An arginine on a strand of the target, a WYL domain-containing protein from Bacteroidales, lies against the CDR3 loop of our starting nanobody. The site continues across neighbouring strands to the start of a helix. Every structure and outcome here is a computed prediction, untested by experiment.

The target: MPLRRIVIKCTGEQPQYLRALPLHYSQEETEQHDGWSLFGYYLAPTNEFYRKILAPREFMEIVSPEEVRQEYAAILEKMLGQHR

The starting nanobody: QVQLQESGGGLVQAGGSLKLSCTASGLPLNDIAAGWFRQIARKKREFVASIVGARGLINYLDSVKGRFIISRDDAKNTLYLQMNSLKPEDTAVYYCAAVDPYKPPGGPGGYYYWGQGTQVTVSS

Folding the sequences together gives this model.
Amino acid sequence: MPLRRIVIKCTGEQPQYLRALPLHYSQEETEQHDGWSLFGYYLAPTNEFYRKILAPREFMEIVSPEEVRQEYAAILEKMLGQHR
Amino acid sequence: QVQLQESGGGLVQAGGSLKLSCTASGLPLNDIAAGWFRQIARKKREFVASIVGARGLINYLDSVKGRFIISRDDAKNTLYLQMNSLKPEDTAVYYCAAVDPYKPPGGPGGYYYWGQGTQVTVSS
């Protein structure tokens, strides 16, 4: 799986946590806004990466690329189905 | 080879409007982060607006919200900035910028590619 430039929207207290303890050495806060930030990553979007995005729940959202966003969405859809 | 080319700058009176364009070659804009920055003389480049990803997440600098509108035409691979209700303090060189989807973050704000800039001058 190739390395991809991945953009994630972070809300709530999550930007503060990421500043203190980055998820990956490629992490860069690319935009700071009131109450939320965009973080960029350069990594292969494996299940290990998705596990890290799952832990902060709704406070991290994959914005791009769409292929990675949709792969993660499929994981979430299965989890939702299991809890209904 | 990636190139970003801005156009549409110029001189306009306060209260007027301008529409900036940025055409990208060698880089599809449709599923990446791209946006506009501006530089007032002798100051750091300032974020103005961005549009991110295929779904078009749009963000603005607070001082331009409601006056500026960013958009993207995927068929023309072109990024736009409609600037309305222009004020003298909007006078700056405006740059478009984009990430590279297959390279590590680089450049100011994590943007790899930058245009040459287009001057916007707002007179009172």

Numbering runs sequentially along each chain, not by an antibody scheme, so that arginine is the target's Arg5. All changes are made in the binder, each on the best design so far, the current lead.

In CDR3, Pro105 rests against the target's Arg5, and Tyr111 hydrogen-bonds to its Glu31. After Pro105Ile + Tyr111Asn, does the binder attach better? No, it is predicted to attach far less well, with no reliable placement on the target. Losing the rigid proline or the tyrosine's reach could be responsible; this trial cannot separate them.

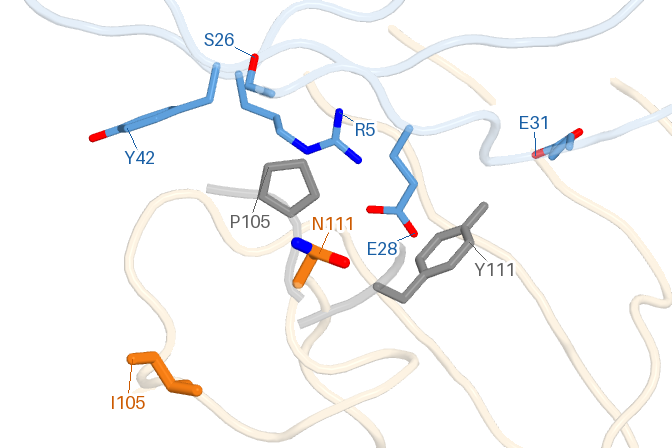
Pro105Ile + Tyr111Asn laid onto the earlier pose near target Arg5 and Glu31, with old side chains gray, new ones orange and target residues blue. Here and below, any dashes link polar atoms that lie close in one sampled model; the description keeps to bonds found in a majority of the models.

Leu57 in CDR2 makes a nonpolar contact with the target's Val63. Should Leu57Pro be avoided? Yes, predicted binding drops sharply, and the complex becomes uncertain. Proline has less reach and restricts the backbone, and either could unsettle this part of the loop.

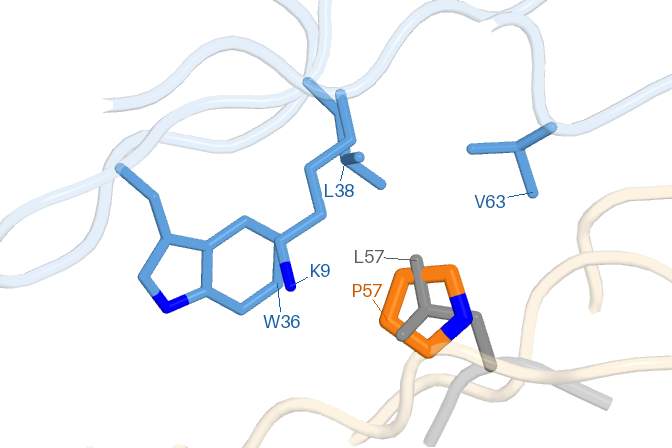
Leu57Pro with target Lys9, Trp36, Leu38 and Val63.

Val99 in CDR3 lies against the target's Arg5. Is Val99Glu expected to enhance or reduce affinity? It is expected to enhance it greatly, and this design becomes the current lead. Glu99 keeps the contact and adds a salt bridge to Arg5. The likely lesson is that a nonpolar neighbour leaves the arginine's positive charge unanswered, whereas a carboxylate complements it.

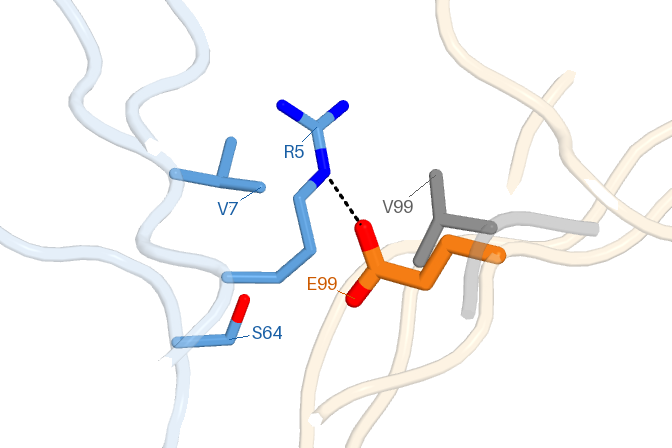
Val99Glu with target Arg5, Val7 and Ser64.

Neither Ile58 in CDR2 nor Pro108 in CDR3 is in lasting contact with the target. Does Ile58Glu + Pro108Tyr improve attachment? No, the binder is predicted to attach less well. The new side chains make no lasting contact either, so the interface offers no explanation. An effect on loop shape is possible.

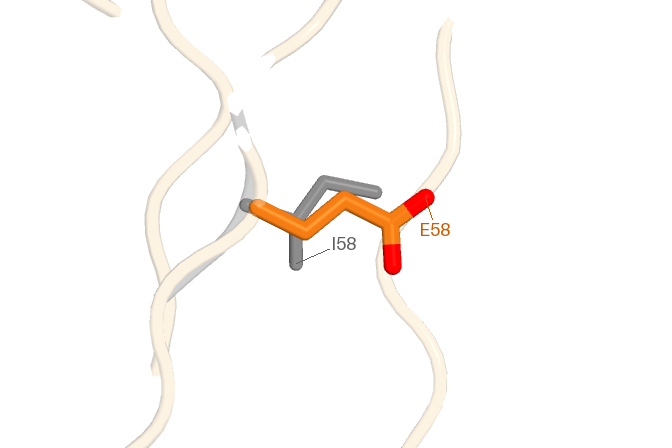
Ile58Glu, with no target residue near enough to draw.

Pro101 in CDR3 forms a backbone-to-backbone hydrogen bond with the target's Arg5. Should we steer clear of Pro101Tyr? Yes, modelled binding falls steeply. Yet Tyr101 keeps that bond and also touches the target's Pro65. The contacts do not account for the loss, though a large ring may be awkward to accommodate here.

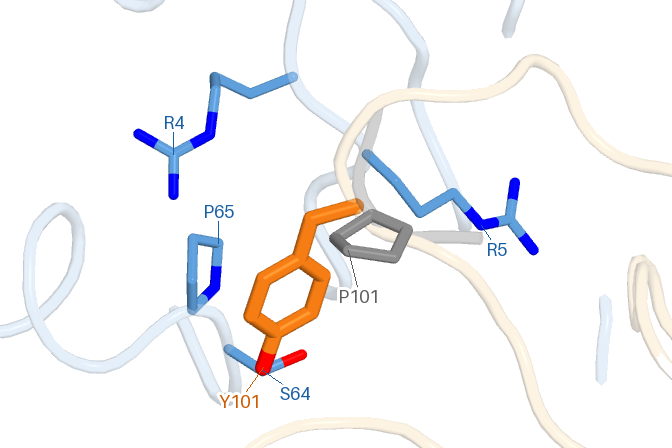
Pro101Tyr with target Arg4, Arg5, Ser64 and Pro65.

Val52 in CDR2 nestles against the target's Val7 and Val63. What is Val52Pro expected to do to affinity? Reduce it severely, leaving no dependable binding arrangement. Valine suits this small hydrophobic patch, while proline removes a backbone NH and may bend the loop out of position.

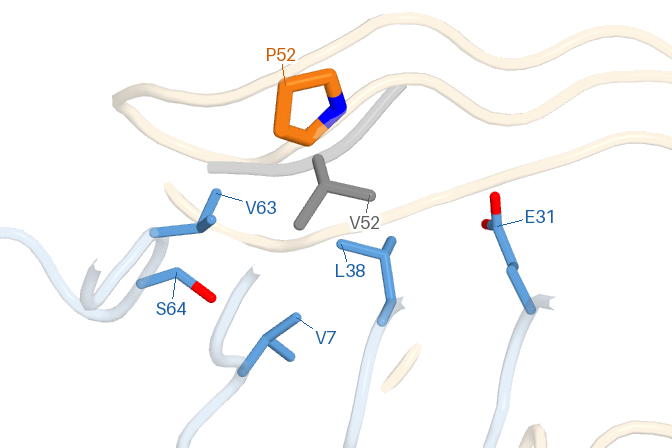
Val52Pro laid onto the earlier pose near target Val7, Leu38 and Val63.

Ser50 in CDR2 hydrogen-bonds to the target's Glu31, and Pro104 in CDR3 leans on its Tyr42. Does the binder hold on better after Ser50Tyr + Pro104Met? No, the predicted hold is much weaker, and no convincing complex emerges. Tyrosine may be too big for the serine's place, or methionine too flexible to stand in for proline.

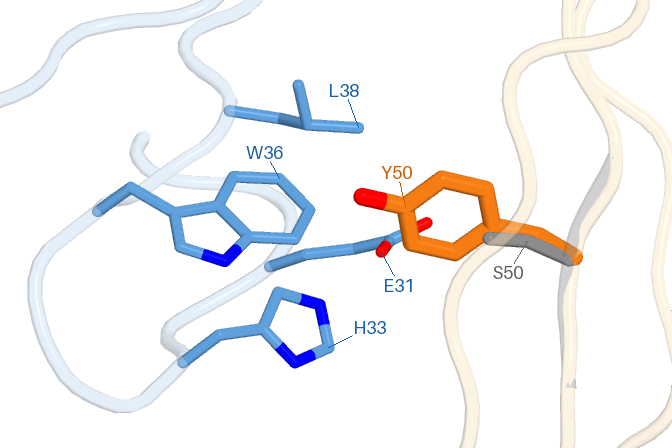
Ser50Tyr laid onto the earlier pose near target Glu31, His33, Trp36 and Leu38.

Arg55 in CDR2 forms a salt bridge with Glu66 on the target's helix and lies against its Arg69, despite their like charges. Pro105, recall, touches the target's Arg5. Is Arg55Asn + Pro105His a pair to avoid? Yes, predicted binding drops. Asn55 scarcely reaches the helix. His105 hydrogen-bonds to the target's Arg5, Glu28 and Ser26 backbone, and touches its Gly40. The lost salt bridge may outweigh these additions, though neither change is isolated.

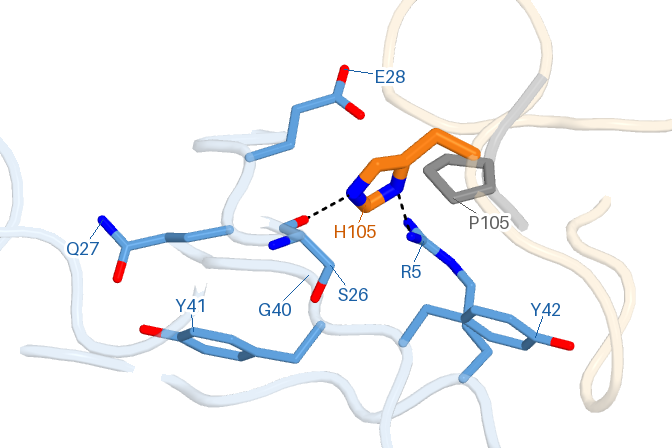
Pro105His with target Arg5, Ser26, Glu28 and Gly40.

In the current lead, Asn59 in CDR2 hydrogen-bonds to the target's Glu31 and touches its His33 and Trp36, while Pro105 still sits by its Arg5. Should we expect Asn59Arg + Pro105Tyr to raise or lower affinity? We should expect a large reduction, and the binder's position is left in doubt. Arginine might seem a natural partner for Glu31, but both replacements are bulkier, and either could crowd the interface.

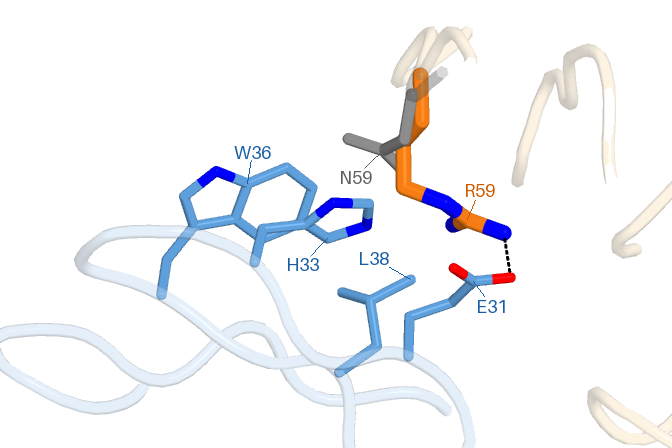
Asn59Arg with target Glu31, His33, Trp36 and Leu38.

Tyr102 in CDR3 lies along the target's Arg4 and hydrogen-bonds through its own backbone to the target's Tyr42. Is attachment better after Tyr102Trp? No, it is predicted to be about as before, so the current lead stays. Trp102 keeps both interactions and reaches the target's Pro2, while the backbone of the binder's Gly110 gains a hydrogen bond to the target's Glu28. Extra aromatic surface here apparently adds little.

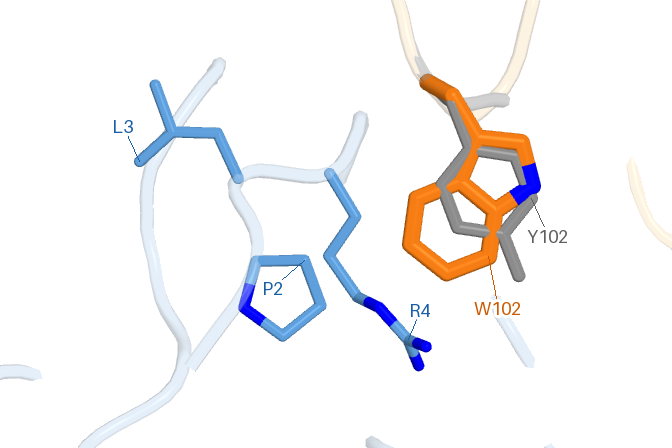
Tyr102Trp with target Pro2, Leu3 and Arg4.

Leu57 meets the target's Val63, and Gly110 in CDR3 only grazes its Arg5 and Glu28. Should Leu57Ile + Gly110Pro be avoided? Yes, computed binding falls heavily, with no trustworthy placement. Isoleucine branches closer to the backbone than leucine, and proline forbids many conformations open to glycine. Either could be the cause.

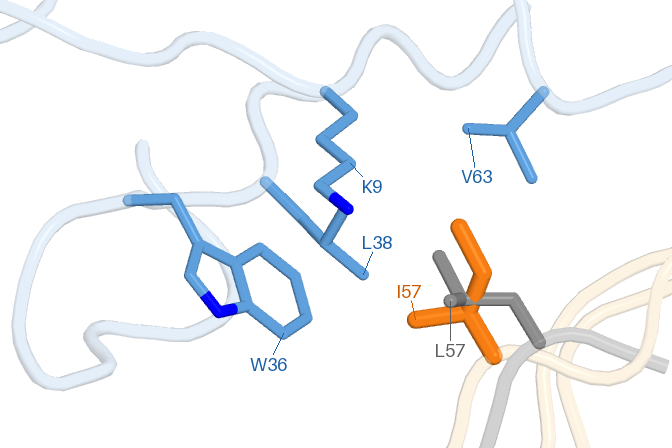
Leu57Ile with target Lys9, Trp36, Leu38 and Val63.

Take that same leucine beside the target's Val63 by itself. Is Leu57Val expected to enhance or reduce affinity? It is expected to reduce it greatly. Val57 still touches Val63, so being nonpolar and in contact is not enough. Together with the proline and isoleucine trials, this suggests that leucine's particular length and shape matter.

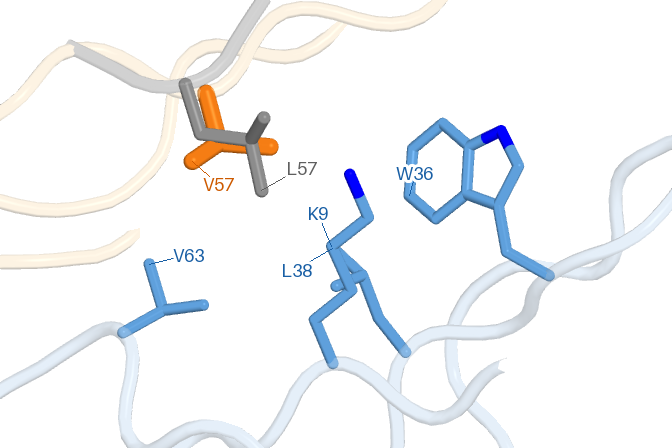
Leu57Val with target Lys9, Trp36, Leu38 and Val63.

Return to Arg55, paired with the target's Glu66 and close to its Arg69. Does the binder attach better with Arg55Ser? No, it is predicted to attach far less well, and it finds no settled position. Serine, like asparagine earlier, is short and uncharged. The salt bridge seems worth more than any relief from repulsion by Arg69.

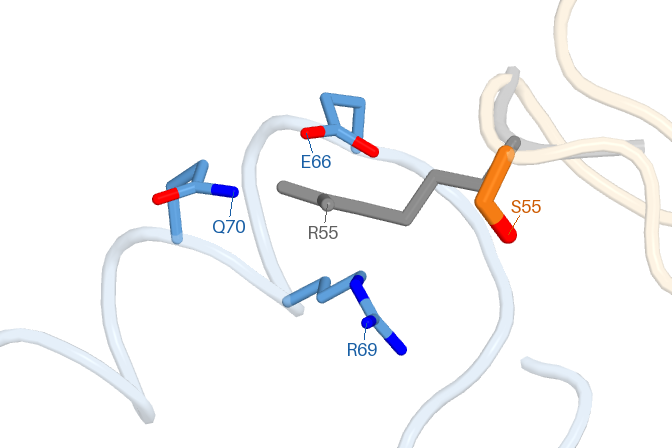
Arg55Ser with target Glu66, Arg69 and Gln70.

Pro101, again, bonds backbone to backbone with the target's Arg5. Should Pro101Ser be avoided? Not necessarily; it is predicted to be neutral, and the current lead is kept. Ser101 preserves that bond. Both it and the binder's Tyr102 now hydrogen-bond to the target's Arg4, and Tyr102 also touches the target's Pro2. Since serine is tolerated and tyrosine is not, small size may matter more here than proline's ring.

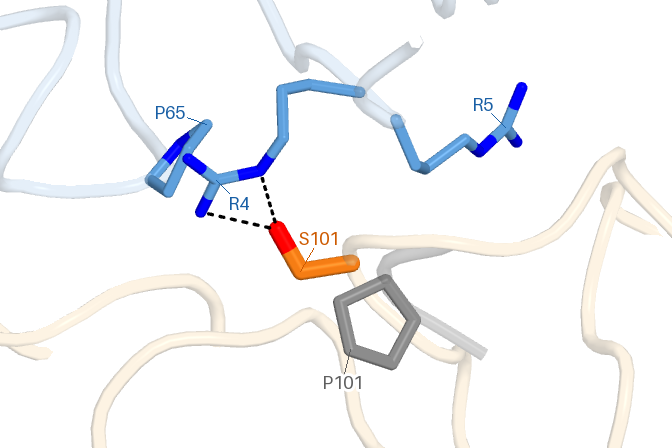
Pro101Ser with target Arg4, Arg5 and Pro65.

Asp31 in CDR1 sits against the target's Pro65 and Glu66, hydrogen-bonding to the Glu66 backbone although both side chains are negative. Would Asp31Leu be expected to help or hurt affinity? It is expected to hurt badly, leaving no credible complex. Aspartate is well suited to accepting a bond from an exposed backbone NH at the start of a helix. Leucine removes the charge conflict but cannot do this, which probably costs more.

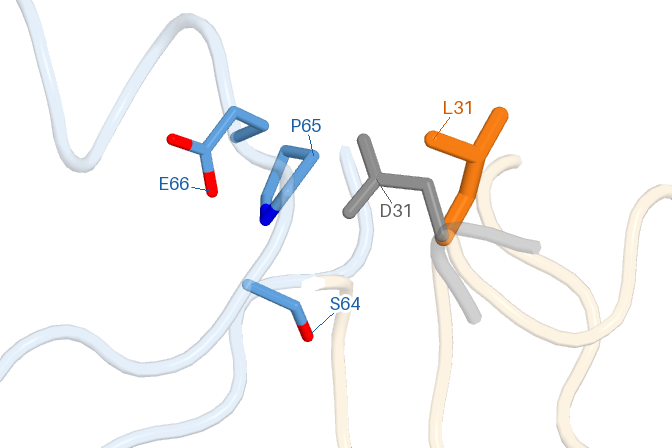
Asp31Leu with target Ser64, Pro65 and Glu66.

Asn59 engages the target's Glu31, His33 and Trp36, while Tyr102 touches its Arg4 and makes a backbone bond to its Tyr42. After Asn59Gly + Tyr102Asn, does the binder attach better? Yes, it is predicted to attach far better, and both changes enter the current lead. Gly59 hardly meets the target, and Asn102 keeps only the backbone bond, while the binder's Leu57 gains contact with the target's Lys9. Smaller side chains may let the loops settle more comfortably, but the contacts do not fully explain the gain, and neither change can be credited alone.

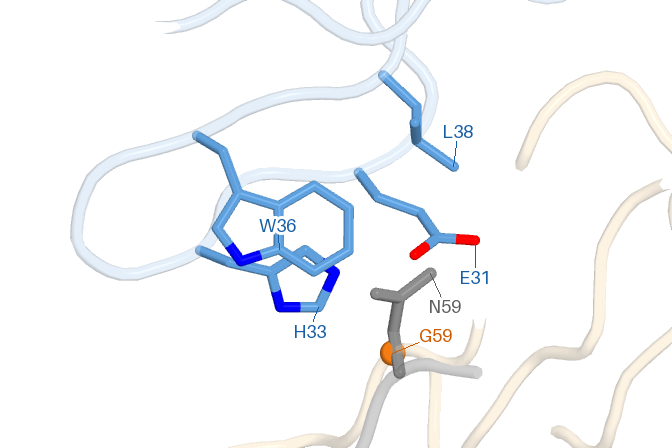
Asn59Gly with target Glu31, His33, Trp36 and Leu38.

Gly110 just brushes the target's Arg5 and Glu28. Should Gly110Leu be avoided? Yes, predicted binding drops. Leu110 makes no sustained contact with the target. As the proline variant also fares poorly, the loop may rely on glycine's backbone freedom.

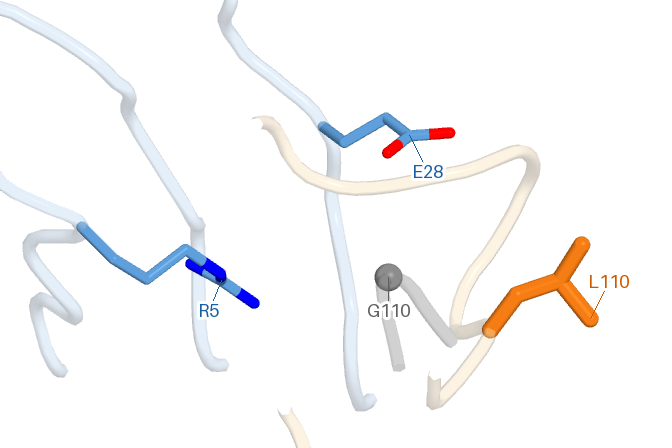
Gly110Leu with target Arg5 and Glu28.

The best design overall carries Val99Glu + Asn59Gly + Tyr102Asn. It is predicted to bind far better than the starting nanobody, with a confidently modelled interface.

Its sequence: QVQLQESGGGLVQAGGSLKLSCTASGLPLNDIAAGWFRQIARKKREFVASIVGARGLIGYLDSVKGRFIISRDDAKNTLYLQMNSLKPEDTAVYYCAAEDPNKPPGGPGGYYYWGQGTQVTVSS

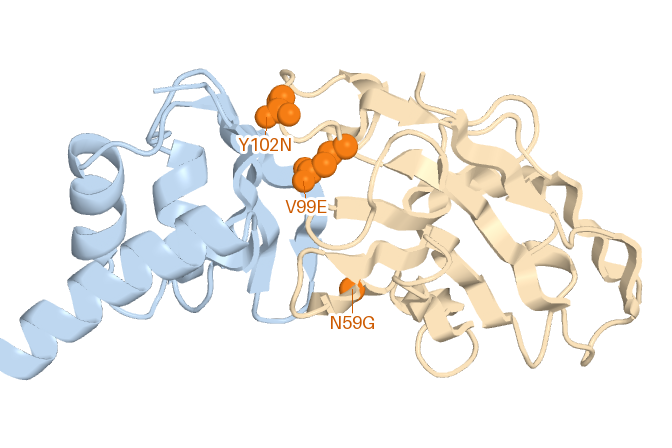
The whole final complex, with the target pale blue, the binder pale orange and the side chains that differ from the start as orange spheres.

So what does this target want from a binder? The predictions favor opposite charges at the right reach: Glu99 for the target's Arg5 and Arg55 for its Glu66, with Asp31 accepting a backbone hydrogen bond at the helix. They favor closely fitting nonpolar side chains on the strands, with Val52 against the target's Val7 and Val63, and Leu57 against its Lys9, Trp36 and Val63. In CDR3, they favor a small residue at 101, glycine at 110, and intact backbone bonds from 101 and 102 to the target's Arg5 and Tyr42. Gly59 and Asn102 are favored as a pair.

The binder's Ser50, Pro104, Pro105 and Tyr111 seem prudent to keep, although they are altered only in combinations. Framework Phe47, against the target's Glu31 and His33, and Ala54, against its Glu66, remain untested. The predictions argue against proline at 52 or 57, shortening 55 or 57, leucine at 31 or 110, and a large ring at 101. Added contacts alone are a poor guide to predicted binding here; matching charge and shape appears to count for more.